Researcher: The target is a bacterial TfoX/Sxy family protein.

Target sequence: MAQAPDSDFIAHLLEMLEPLGGVSAKRMFGGHGFFRDGLMFGLVADGVFYLKVDQENAADFEEKGLPPFSYEKKDGKVFAMSYRQCPEEALESPLVMKRWAAAAFEAAMRAKQKSPKKPSRTPRNSKP

Starting nanobody, numbered sequentially: QVQLVESGGGLVQAGDSLTLSCAASGRTSSISEVGWFRQHPGKEREFVASIHVFADITYYADSVKGRFTISRDDVKNMVYLQMNSLKPEDTAVYYCAAKRILRGGRRRNEYVYWGQGTQVTVSS

Computed backbone of the complex, before any changes:
């Protein structure tokens, strides 16, 4: 019980993320979300750590061929999730992780600035 | 393996509300999206609603928009379908279903885990 693989990996990631500062991990169904200042910038699903991506930081991920987190196809359109796999070198170095995670957090901040005002208690009832 | 178990079905009158629950167990870390489907007597299953695990994204079929709400409990691995203003045409067996996480840019994204279903009957 004290040595569950996901819990060890989450603890390792928090250690690697220490130089960024202010990071917490929260359960999200069977995975985890990684937050700073109330914004999710990373997630773990099925043992893989993913970082938030937008147009400003996508080139670094594309250069390394880092795959996106799952696709969704409701109406035949392809919508890539705005997360891509964290490079392996960041998993082993807090300084490398800080660079990648800081860029992911900046992407999360940009996404929040672009969001229209949302009713805090109203369920969403729309398609993208 | 993932197991999905629905509950909360029953017999209600038109205009009533009902909440369905879906409990996920097993390798739930492999789930990316949970949805509800329903099957009317003699008909094929149809999509009702879905919710993403890691994003604030939900989808609803046109026939239930404004009446049904899908939500999740991330700690208990539960997904709920709140059904308001029920109509006789909502009578069906309701199924919980889940998509597994797909890696790399693959486009196939389908519901591979299914529950046994729960009956909802709405009388006039």
């Amino acid at each position: 019980m004290a040595q569950a693989p996901d819990s060890d990996f989450i603890a390792h990631l928090l250690e690697m993320l220490e130089p960024l500062g202010g990071v917490s991990a929260k359960r999200m169904f069977g995975g985890h979300g990684f937050f700073r200042d109330g914004l999710m910038f990373g997630l773990v699903a099925d043992g893989v750590f993913y970082l938030k991506v937008d147009q400003e930081n996508a080139a670094d991920f594309e250069e390394k061929g880092l795959p996106p987190f799952s696709y969704e196809k409701k109406d035949g359109k392809v919508f890539a999730m705005s997360y891509r796999q964290c490079p392996e070198e960041a998993l082993e170095s807090p300084l490398v992780m800080k660079r990648w995670a800081a860029a992911a957090f900046e992407a999360a901040m940009r996404a929040k600035q672009k969001s229209p005002k949302k009713p805090s208690r109203t369920p969403r009832n729309s398609k993208p | 393996q993932v197991q999905l178990v629905e509950s909360g079905g029953g017999l209600v009158q038109a205009g009533d509300s009902l909440t369905l629950s879906c409990a996920a167990s097993g390798r739930t870390s492999s789930i990316s999206e949970v949805g509800w489907f329903r099957q009317h007597p003699g008909k094929e299953r149809e999509f009702v609603a879905s919710i993403h695990v890691f994003a604030d994204i939900t989808y609803y079929a046109d026939s239930v928009k404004g009446r049904f709400t899908i939500s999740r409990d991330d700690v208990k691995n539960m997904v709920y379908l709140q059904m308001n203003s029920l109509k006789p045409e909502d009578t069906a067996v309701y199924y919980c279903a889940a998509k597994r996480i797909l890696r790399g840019g693959r486009r196939r994204n389908e519901y591979v885990y299914w529950g046994q279903g729960t009956q909802v009957t709405v009388s006039s």

All structures and outcomes here are computed, not measured.

The first step combines Y59L in the binder's CDR2 with I101G and R106W in CDR3. What happens?

Modeller: Predicted affinity falls. Neither version has a reliable placement on the target, so contacts cannot explain the drop. The starting design stays.

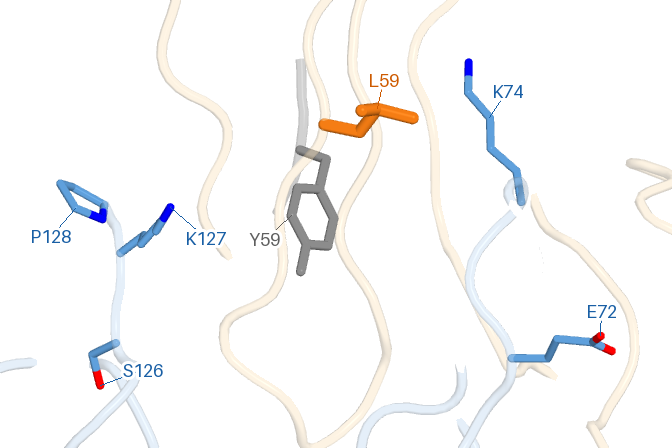
Y59L near target E72, K74 and S126 to P128, with the old side chain gray, the new one orange and target residues blue. Throughout, dashed lines are the polar contacts of just the one model drawn; only those that persist from model to model count as bonds in the text.

Researcher: What about L102R alone, in CDR3?

Modeller: It scores above the start and becomes the best design so far. The binder now has a credible placement, although R102 only grazes target P68, which does little to explain the gain.

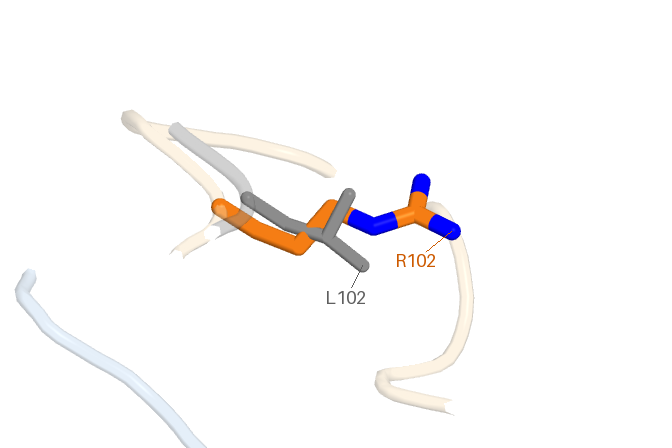
L102R, with no target residue close enough to draw.

Researcher: Next come S32R in CDR1, Y59E and N109Q in CDR3.

Modeller: They are predicted to weaken binding and are dropped. Binder S32 lies against target Y71 and shares a backbone hydrogen bond with it, N109 brushes target E72, and Y59 has no lasting contact. With the swaps, the placement becomes uncertain. Arginine may be too large beside Y71, but three things change at once.

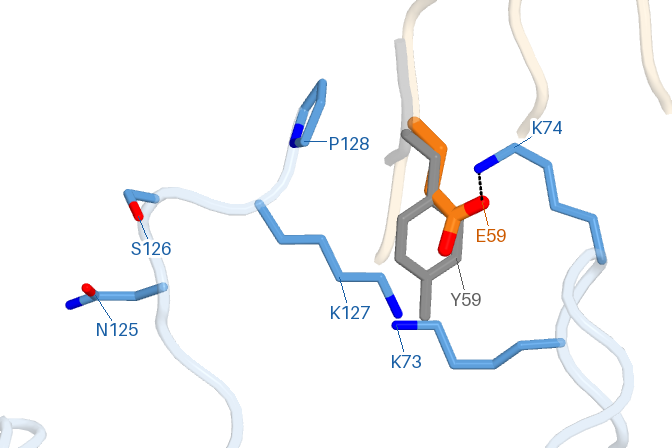
Y59E near target K73, K74 and N125 to P128.

Researcher: And S30R and E33I in CDR1, with N109V?

Modeller: This set scores below the best design so far. Beforehand, binder S30 just reaches target D46, N109 just reaches E72, and E33 has no consistent partner. Afterward there is no dependable complex in which to trace the cause.

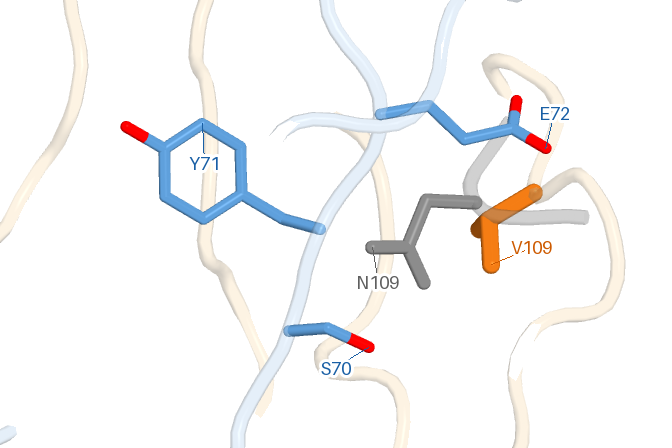
N109V beside target S70, Y71 and E72.

Researcher: What does G104I do in CDR3?

Modeller: Predicted affinity falls, so glycine stays. It sits lightly against target P67 and P68, whereas the isoleucine version finds no convincing position. A branched side chain may crowd that spot or restrict a bend that glycine permits.

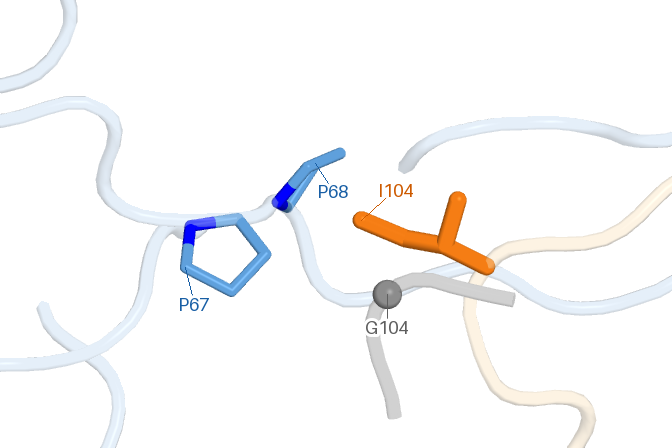
G104I beside target P67 and P68.

Researcher: How about A55D in CDR2, with Y59S and G104H?

Modeller: That scores far below the best design so far, and the placement is again unreliable. Binder A55 originally rests on target M81, a hydrophobic neighbor that probably suits aspartate poorly. The glycine at 104 is also replaced, so the blame cannot be assigned.

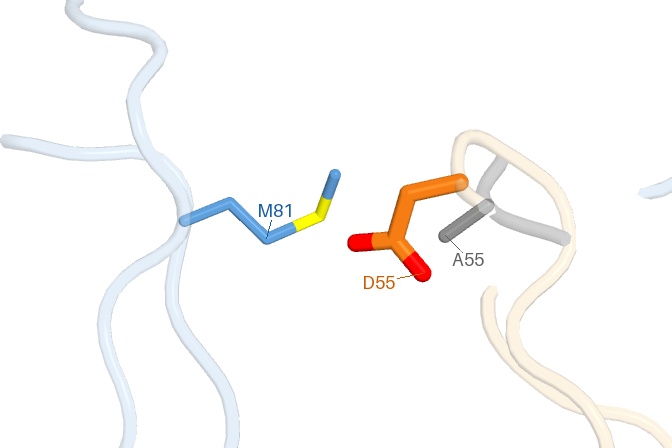
A55D beside target M81.

Researcher: Now I31V and S32G in CDR1, with I57N in CDR2?

Modeller: Predicted affinity holds about level, and the swaps are not kept. Binder V31 meets target F29 as isoleucine does. G32 keeps the backbone hydrogen bond to target Y71 but gives up the packing, while N57 gains a faint contact with target A80. The binder shifts, and its R103 leaves target V48.

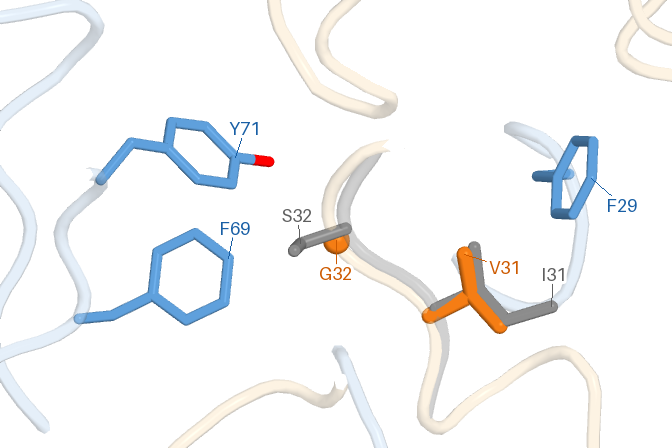
S32G and I31V near target F29, F69 and Y71.

Researcher: What of S30R, S32A and I101V together?

Modeller: Predicted affinity rises, and all three carry forward. Binder R30 turns a marginal contact with target D46 into a salt bridge. A32 still packs against target Y71, without the hydrogen bond, and V101 keeps the contacts with target A45 and F69. Elsewhere, binder F54 gains target M81, while binder T28 and S29 lose their packing on target F29 and G30.

The charge pair is a plausible contributor, but S30R also appears in an earlier set that scores lower, so it guarantees nothing.

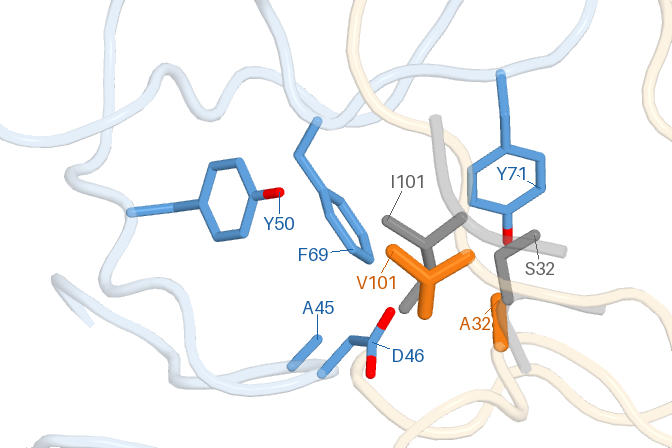
I101V and S32A near target A45, D46, Y50, F69 and Y71.

Researcher: Then Y59I, with R108F and N109W in CDR3?

Modeller: The design scores about the same, so the best design so far stands. As the binder shifts, F108 goes from grazing target K73 to lying against E72 and K73, and W109 trades target Y71 for F69 and S70. I59 loses the tyrosine's hydrogen bond to target R121 and its packing on R121 and P123. Gains and losses may cancel.

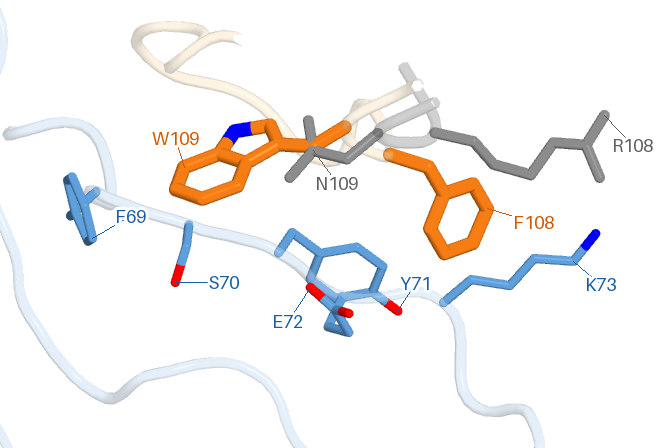
N109W and R108F near target F69 to K73.

Researcher: What happens with F54L in CDR2 and G104N?

Modeller: They are predicted to weaken binding sharply, and the complex loses its definition. Binder F54 occupies a hydrophobic patch formed by target M28, G31, L43, A45, F69 and M81, which the smaller leucine may fill poorly. By now G104 also makes a backbone hydrogen bond with target P68. Either swap could be responsible, and neither is kept.

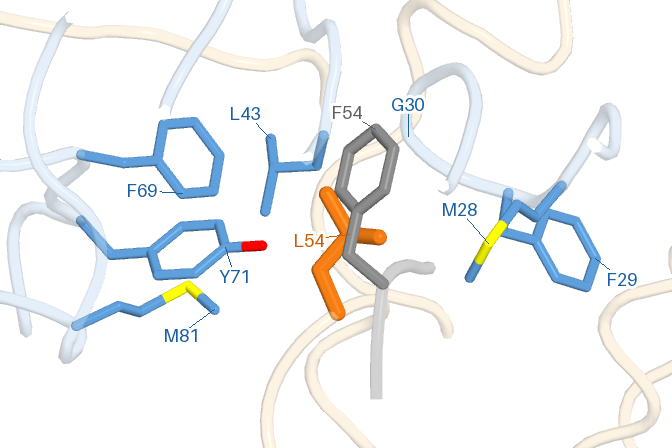
F54L near target M28, F29, G30, L43, F69, Y71 and M81.

Researcher: And A32G, I57L and V101L?

Modeller: Predicted affinity falls steeply, with no trustworthy placement left. In the design we keep, binder A32 contacts target Y71, I57 skims target F79, and V101 sits on target A45 and F69. Glycine removes a methyl group and leucine changes the branching, which could disturb the fit, but no swap is isolated.

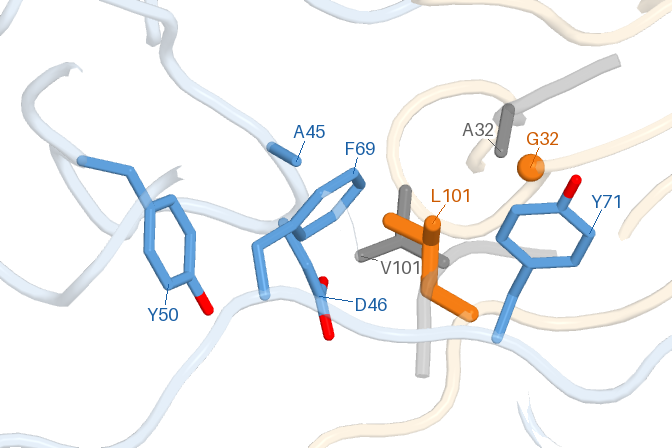
V101L and A32G near target A45, D46, Y50, F69 and Y71.

Researcher: How does G104I fare on the current design?

Modeller: It again scores below glycine. The backbone hydrogen bond with target P68 disappears, and isoleucine finds no lasting contact in return. That suggests the loop's shape matters more here than added hydrophobic surface.

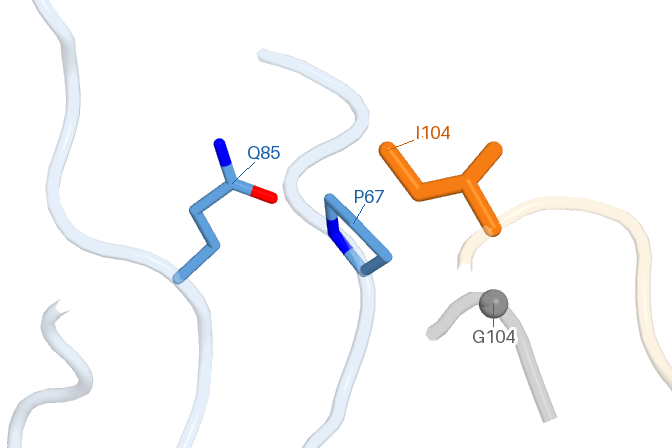
G104I near target P67 and Q85, with the old binder overlaid on the new pose.

Researcher: What about Y111H, toward the end of CDR3?

Modeller: Predicted affinity rises sharply, making this the best design so far. Tyrosine lies against target S126, whereas histidine packs against target E72 and hydrogen-bonds to it, a suitable pairing for a carboxylate.

The binder also moves. Its A32 gains target F69, and its E33 gains packing and a hydrogen bond with target Y71, although framework D74 loses a backbone hydrogen bond with target F29. The benefit probably reflects this wider rearrangement too.

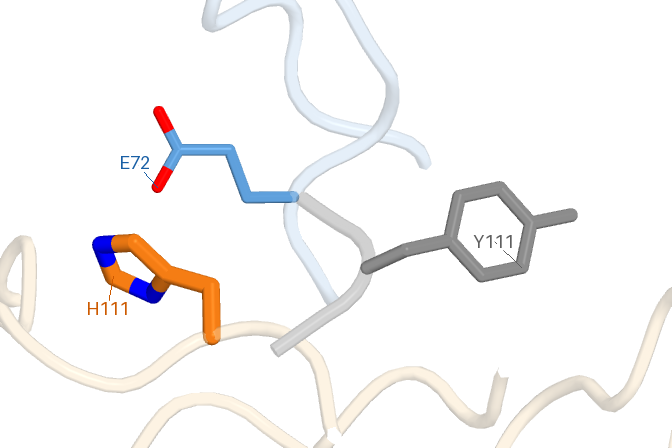
Y111H beside target E72, with the old binder overlaid on the new pose.

Researcher: And A55E by itself?

Modeller: It scores far below the best design so far and is discarded. Alanine is only in slight contact with target M81 at this point, while glutamate packs against it. More contact need not help, since pressing a charged group against methionine probably costs it favorable interactions with water.

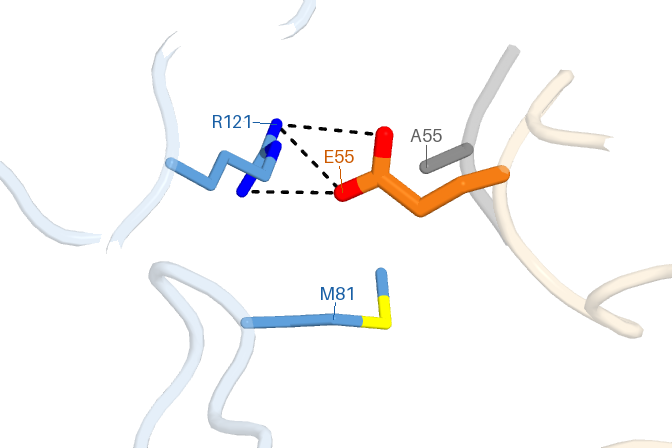
A55E near target M81 and R121.

Researcher: Next is H52M in CDR2, with R102L restoring the original leucine.

Modeller: The pair is predicted to strengthen binding, and both are kept. Binder H52 hydrogen-bonds to target Y71 and lies against Y71 and F79. Methionine gives up Y71 and spans F79 and M81, hydrophobic partners that suit it.

L102 retains arginine's backbone hydrogen bond with target S70 and its packing on S70, Y71 and V78, so those contacts need no charge. Binder F47 gains target P128, while binder K99 loses target K73. The two swaps' shares cannot be separated.

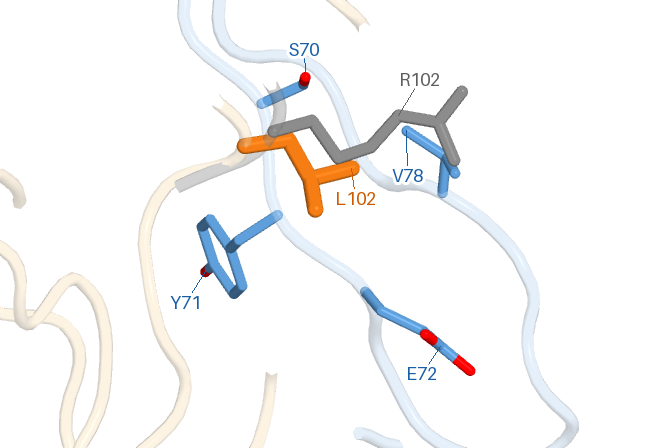
R102L near target S70, Y71, E72 and V78.

Researcher: What does S29V do in CDR1?

Modeller: Predicted affinity falls a long way, so serine stays. It makes a backbone hydrogen bond with target D46, and with valine the binder has no reliable placement. The site may have little room for a larger side chain.

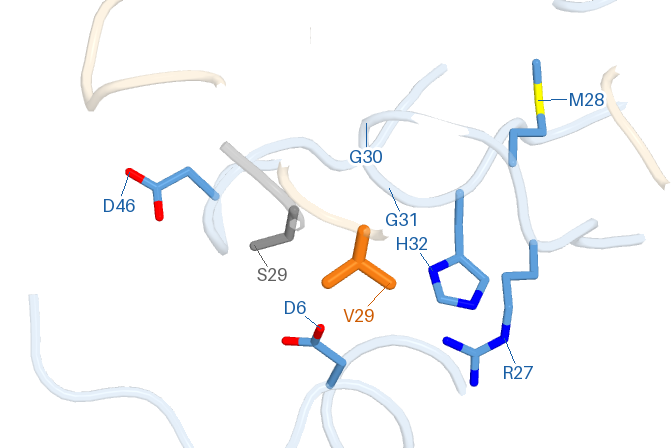
S29V near target D6, R27, M28, G30, G31, H32 and D46.

Researcher: How about T28P in CDR1, D56E in CDR2 and V101G?

Modeller: They are predicted to weaken binding greatly and are set aside. Binder P28 presses on target F29, which threonine only brushes, and position 56 has no regular partner either way. G101 replaces valine's packing on target F69 with glancing contacts.

In the shifted complex, binder E33 loses its hydrogen bond to target Y71 and its salt bridge with K73. Binder F47 trades target P128 for K74, and M52 gains Y71. The losses around F69 and Y71 may explain the drop, though no single swap is implicated.

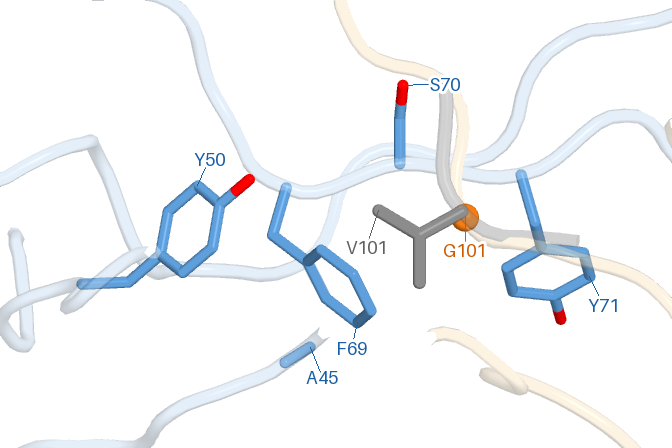
V101G near target A45, Y50, F69, S70 and Y71.

Researcher: And S29Q?

Modeller: It scores below the best design so far. Glutamine keeps the backbone hydrogen bond with target D46 and even adds packing there, so the contacts do not explain the loss. Taken with valine, it suggests that a small residue fits best.

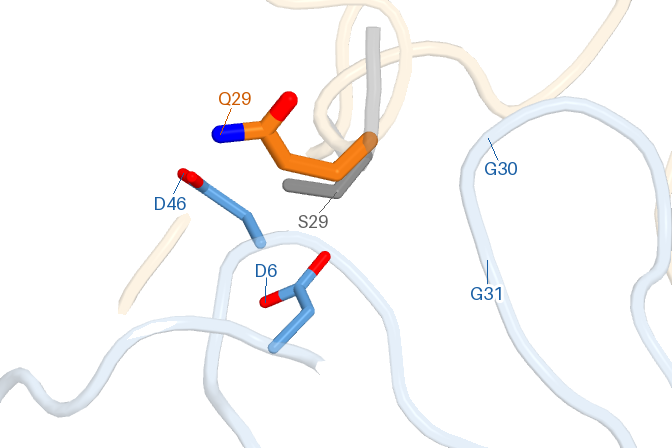
S29Q near target D6, G30, G31 and D46.

Researcher: Which design comes out best overall?

Modeller: The one carrying S30R, S32A, H52M, I101V and Y111H, with leucine back at 102. It scores far above the start, and its interface is predicted with confidence.

Final sequence: QVQLVESGGGLVQAGDSLTLSCAASGRTSRIAEVGWFRQHPGKEREFVASIMVFADITYYADSVKGRFTISRDDVKNMVYLQMNSLKPEDTAVYYCAAKRVLRGGRRRNEHVYWGQGTQVTVSS

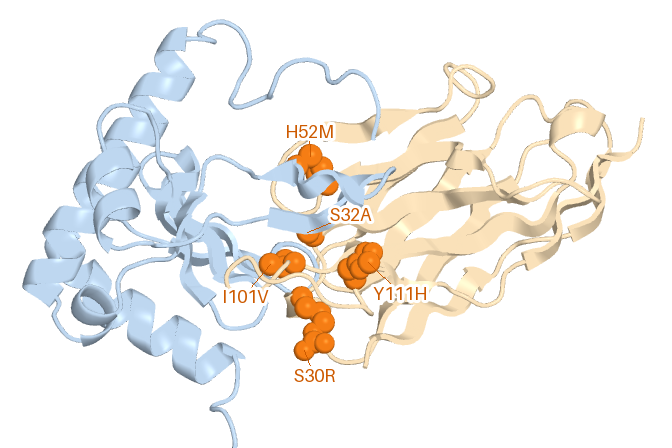
The final complex, with the target pale blue, the binder pale orange and side chains that differ from the start as orange spheres.

Researcher: What does this target want from a binder?

Modeller: The predictions favor a hydrophobic core. Binder F54 puts an aromatic ring on the patch around target M28, L43, F69 and M81, and a flexible M52 covers target F79 and M81. Compact A32 and V101 meet target F69, while L102 lies along target S70, Y71 and V78. Target F29 nestles among binder A24, I31, V34, V53 and V79.

Around that core, the modelled interface has matched polar partners. Binder R30 and R103 pair with target D46, R107 and H111 with target E72, and E33 with target Y71 and K73. Framework D74 and N77 hydrogen-bond to target R27. Many of these roles rest on contacts alone, and among the retained swaps only histidine at 111 is supported by a single change.

The predictions also favor keeping serine at binder position 29, alanine at 55 and glycine at 104. They argue against valine or glutamine at 29, an acidic side chain at 55 beside target M81, and bulk at 104. Less certainly, because those swaps come in groups, they discourage shrinking F54 or removing the side chain at 101.